Mutating a minibinder against a universal stress protein

The target is a universal stress protein from Streptosporangiaceae, or possibly one domain of it.

Target sequence: MHAAPCPVVVIGEHHHPRTAEIAVGVTGHPGQQPVLEFAFTEADLRASALRAVHAWTHPVSRAPGDMLPLVYDVEAVADEERRVLAEAVAGWREKFPDVAVRLLCAHANTTDTLIDASDRADLLVLGLRGRRLTGAIPGSVTHAVLHHARCPVAVIR

Starting binder: GPPIVYIRGKKYRAELTEPLKKKEKFVEYKAVARDEDDPDLRIELELRLYKNGSVSPIYAREVRR

Every structure and every verdict on binding here comes from computation, not from experiment.

Round 1 makes R61K in the starting binder, our first parent, and predicted affinity is essentially unchanged. On binder strand 5, R61 only grazes target G12, and lysine finds no lasting partner, so there seems to be little at stake here.

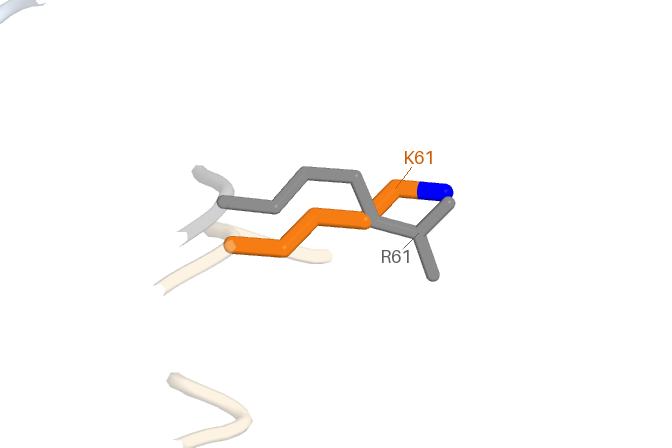
R61K, with the old side chain gray and the new one orange; target residues, blue in close-ups, are too distant to be drawn. These views use one predicted model apiece and draw its polar contacts as dashes; the description keeps to bonds found in a majority of the models.

Round 2 tries S54N, also on strand 5, and the modelled interface improves. Serine rests against target F38, whereas asparagine reaches both F38 and I156. The longer side chain probably helps by bridging a target helix and a target strand. This design becomes the parent.

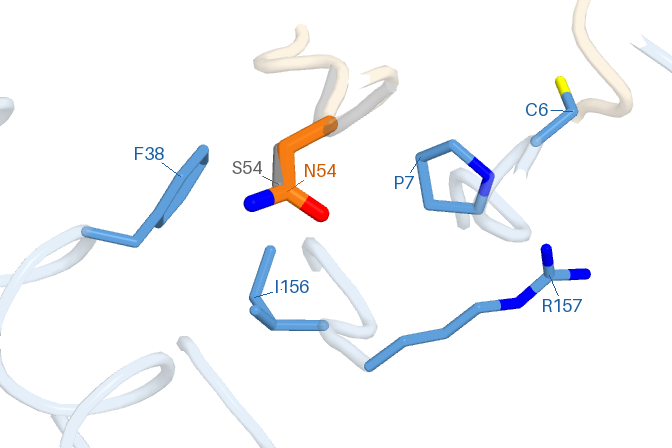
S54N among target C6, P7, F38, I156 and R157.

Round 3 combines G1S, S56A and I58L, and ranks level with the parent, which is retained. Alanine still lies against target F38 and E42 but loses serine's hydrogen bonds to E42 and R46. The other mutations alter only glancing contacts. Why the lost bonds carry no net cost is unclear.

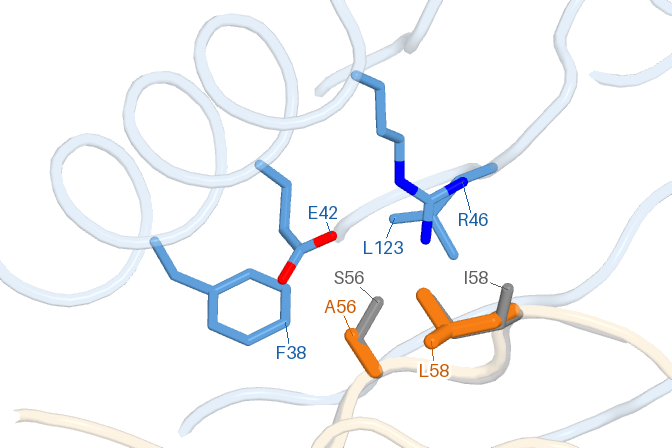
S56A and I58L with target F38, E42, R46 and L123.

In round 4, Y6I on strand 1 is predicted to destabilize the complex severely. Isoleucine keeps the backbone hydrogen bonds to target V9 and I11 and the contact with V10, and adds M1 and V8. Elsewhere, however, binder R48 loses its packing against target E42 and L45, and binder Y50 leaves target T41. The damage may therefore lie in how the whole binder sits.

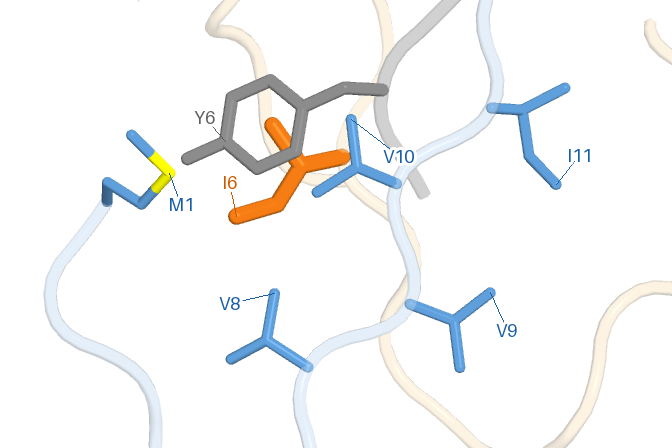
Y6I alongside target M1, V8, V9, V10 and I11.

Round 5 brings G53D, N54F and S56I to strand 5, and ranks far lower. No reliable binding arrangement emerges. In the parent, binder N54 and S56 both meet target F38, and G53 brushes target C6 and P7. Enlarging all three could crowd this surface, but no single mutation can be blamed.

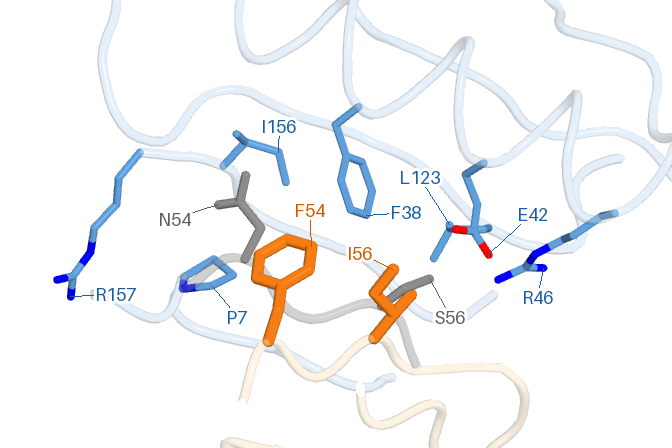
S56I and N54F near target F38, E42, R46 and I156.

With P2Y, I7W and Y50W in round 6, predicted affinity falls steeply. Binder positions 2 and 7 keep their respective target neighbours, C6 and I11. On strand 4, W50 retains tyrosine's hydrogen bond to target E42 but trades F38 for L45. A poorer fit to that helix is plausible, though the three mutations are not separated.

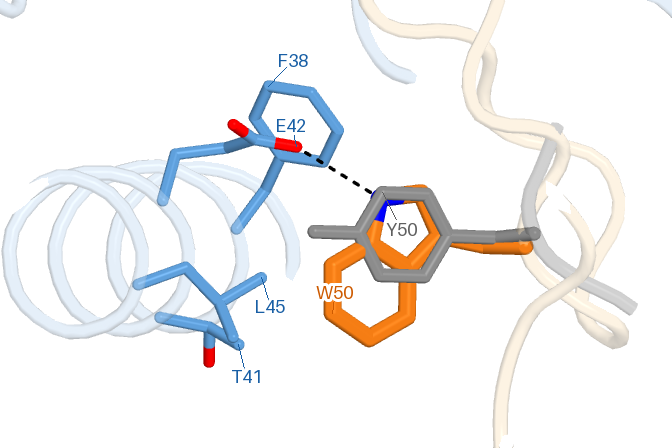
Y50W facing target F38, T41, E42 and L45.

Round 7 tests I58L alone, and the ranking holds steady, so the parent stays. Isoleucine skims target E42 and R46, leucine only R46. Binder E62 also leaves the vicinity of the like-charged target E13, without evident benefit.

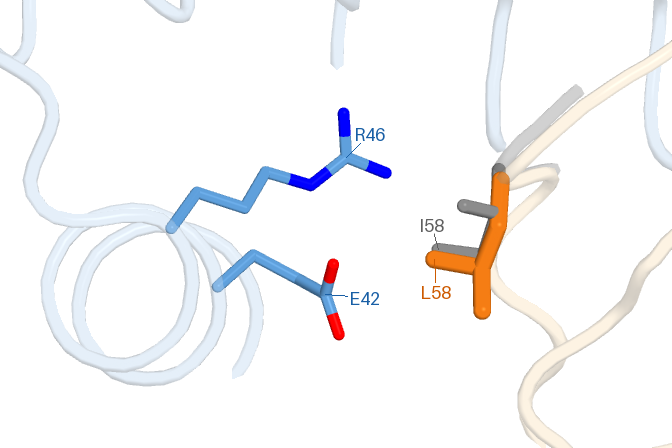
I58L beside target E42 and R46.

Round 8 places R8L in a binder loop and is predicted to weaken binding greatly. Arginine forms a salt bridge with target E13; with leucine, the binder cannot be placed with confidence. A long polar side chain may be needed to secure this end of strand 1.

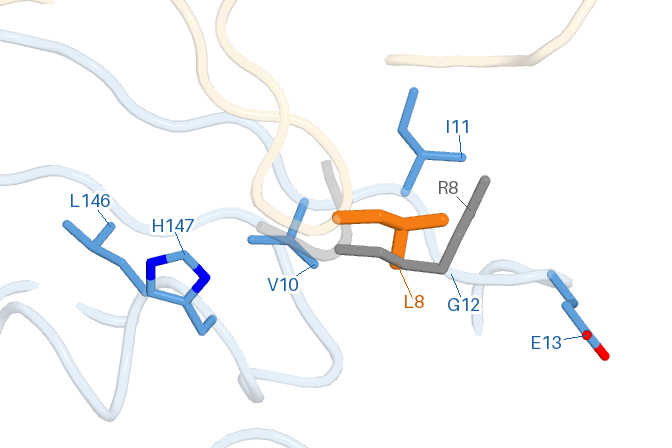
R8L with target V10, I11, G12, E13, L146 and H147.

Round 9 introduces Y6E, G9N and E62L, and the modelled interface deteriorates. Binder E6 preserves the backbone bonds to target V9 and I11, binder N9 gains a hydrogen bond to target H147, and position 62 loses touch with target E13. A charge beside the nonpolar target V10 could be costly, but the contacts do not settle the cause.

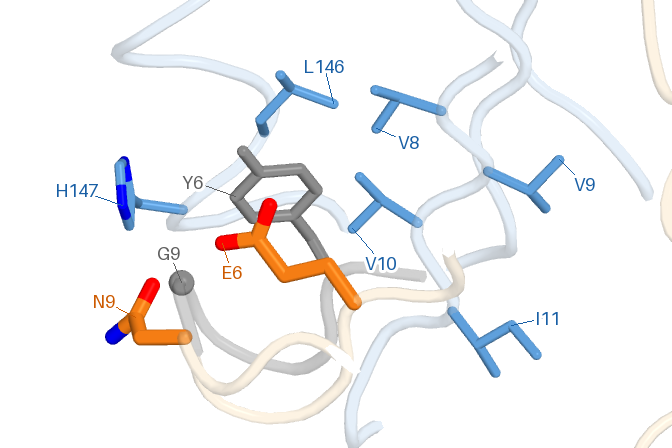
Y6E and G9N near target V9, V10, I11 and H147.

G1Y, L45V and S56V, together in round 10, rank far below the parent. The binder has no dependable placement. Its positions 1 and 45 have only faint contacts in the parent, whereas S56 hydrogen bonds to target E42 and R46. Valine, like isoleucine in round 5, puts a branched nonpolar group in that polar site, a suspect that neither round isolates.

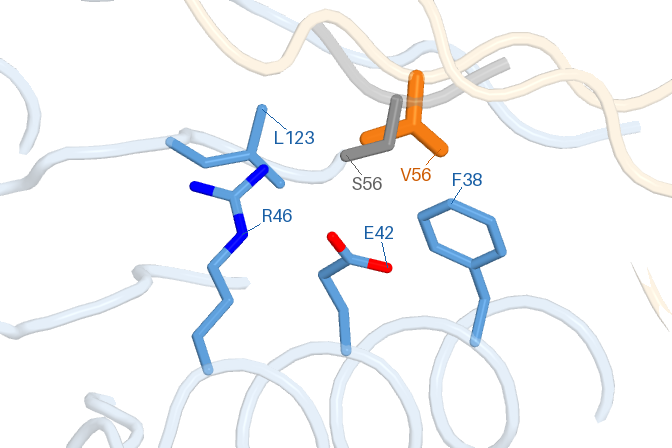
S56V among target F38, E42, R46 and L123.

Round 11 makes Y50R, and predicted affinity drops sharply. Arginine still contacts target F38 and T41, and replaces tyrosine's hydrogen bond to E42 with a salt bridge. Yet binder positions 48, 50 and 56 all lose their packing against that glutamate. Pairing charges apparently cannot replace the fit of the tyrosine ring.

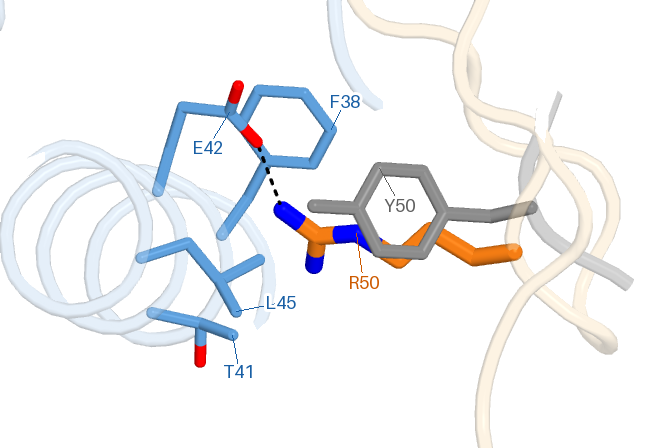
Y50R facing target F38, T41, E42 and L45.

Round 12 combines G1S, I7Y and I58L, and is predicted to stabilize the complex. On strand 1, I7 contacts only target I11, while tyrosine covers V10 too. Binder S1 lightly touches target A4 and P5, and L58 grazes target R46. The broader aromatic contact is a reasonable explanation, since I58L alone is neutral, but I7Y is not tested by itself. All three mutations pass into the new parent.

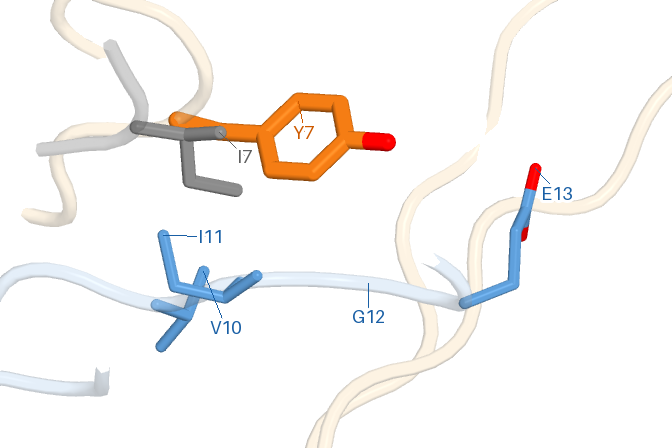
I7Y alongside target V10, I11, G12 and E13.

Round 13 applies V5I, Y7I and E62N, and ranks lower. Binder position 5 moves from target V8 and V10 to V9, position 7 gives up target V10, and N62 scarcely reaches target E13. Binder P3 and I4 also lose target P5 and P7, and binder G53 loses its backbone bond to target C6. Together these changes suggest that the paired strands slip.

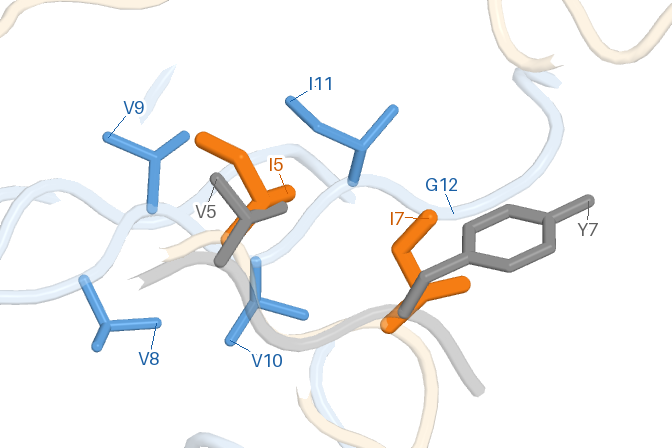
Y7I and V5I with target V8, V9, V10, I11 and G12.

In round 14, S56A alone is predicted to weaken binding. The hydrogen bonds to target E42 and R46 vanish again. Strand 1 also realigns: binder Y6 gains backbone bonds to target V9 and I11, while binder V5 loses target V8 and V10. Given the neutral round 3, the hydroxyl's value seems to depend on the surrounding sequence.

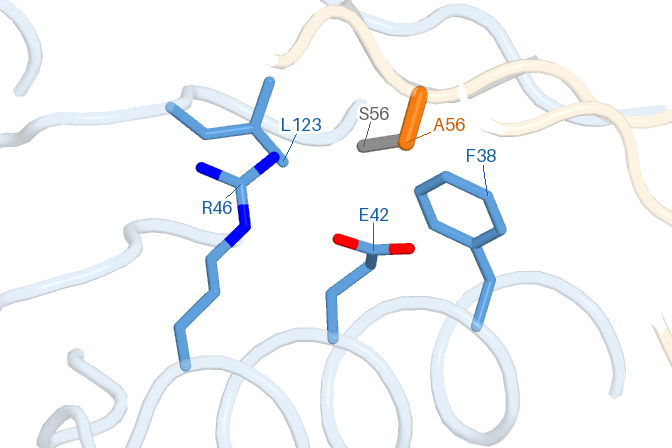
S56A among target F38, E42, R46 and L123.

Round 15 tries L20I, A33V and G53N, and predicted affinity falls. Neither position 20 nor 33 holds a contact with the target. N53 lacks glycine's backbone bond to target C6, and the binder shifts, its I4 pairing with target P7 and V9 instead of V8. Glycine may permit a closer approach, although indirect effects of the other mutations remain possible.

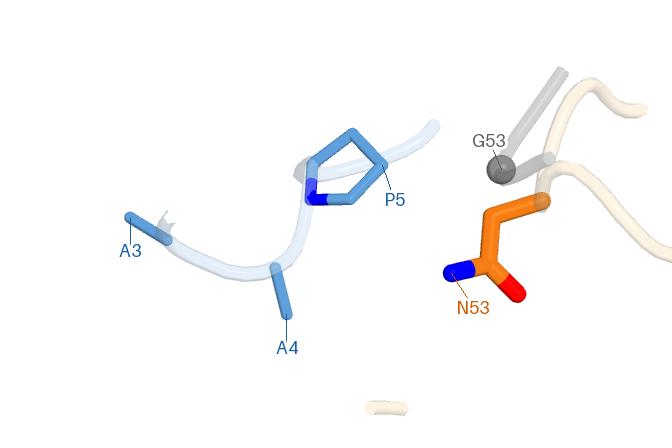
G53N near target A3, A4 and P5.

With K25N, G53N and P57V in round 16, the modelled interface deteriorates badly. Binder position 25 stays off the target, and N53 again lacks the bond to target C6. V57 keeps the backbone bond to target R46 and the contact with P152, but loses V8 and L123. Proline's ring may suit this nonpolar patch better, though its share of the outcome is unknown.

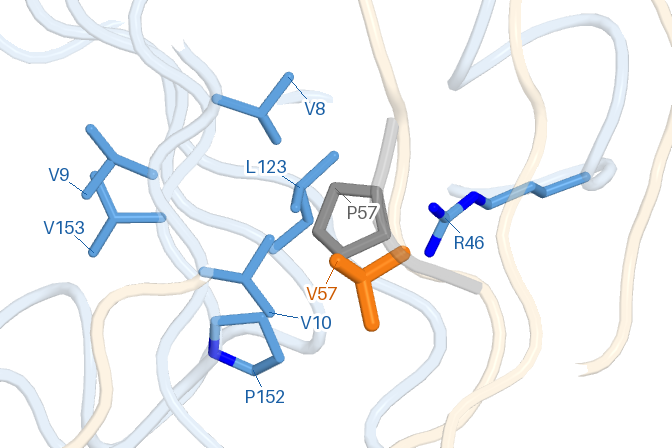
P57V with target V8, R46, L123 and P152.

Round 17 makes Y7R, Y50L and G53Y, and ranks much lower. Binder R7 loses target I11. L50 retains only target F38, giving up T41 and the hydrogen bond to E42, and Y53 loses the backbone bond to target C6. Several parts of the interface change together, and any of them could contribute.

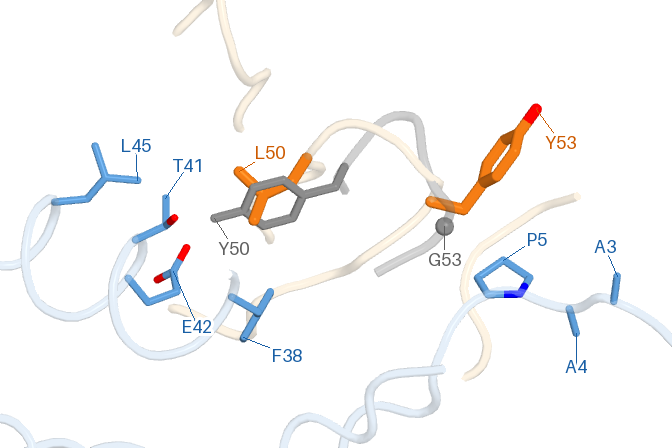
Y50L and G53Y near target P5, F38, T41, E42 and L45.

The best design is the parent from round 12, carrying G1S, I7Y, S54N and I58L. It ranks far higher than the start, and its interface is predicted with confidence.

Final binder: SPPIVYYRGKKYRAELTEPLKKKEKFVEYKAVARDEDDPDLRIELELRLYKNGNVSPLYAREVRR

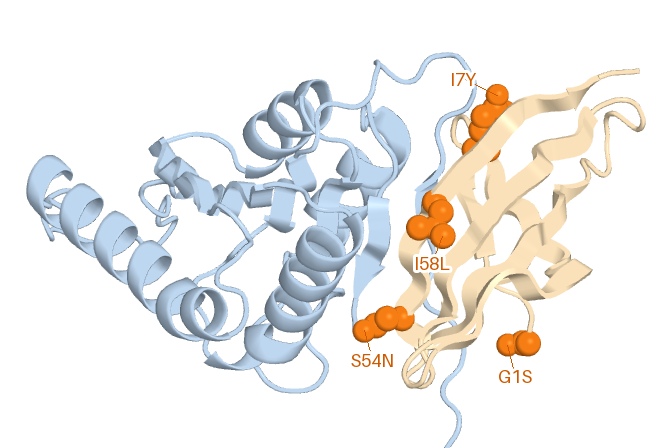
The final complex, with the target pale blue, the binder pale orange and side chains that differ from the start as orange spheres.

The predictions favor a binder that pairs strand 1 with the target's strand, using the backbones of I4 and Y6 to bond with target V8 and V10. Along this mostly nonpolar stretch, they favor valine at binder position 5 and tyrosines at 6 and 7, followed by arginine at 8 to reach target E13 or H14.

Against the target's helix, they favor binder Y50, whose ring covers target F38 and T41 while its hydroxyl can bond to E42. Binder N54 spans target F38 and I156, and the small, polar S56 bonds to target E42 and R46. Binder G53 beside target C6, and P57 against target V8, L123 and P152, also appear worth keeping, though that evidence comes from combined mutations.

The clearest things to avoid are isoleucine at binder position 6, leucine at 8 and arginine at 50. With less certainty, the predictions also disfavor other replacements for Y50, any side chain at 53, and nonpolar residues, especially branched ones, at 56.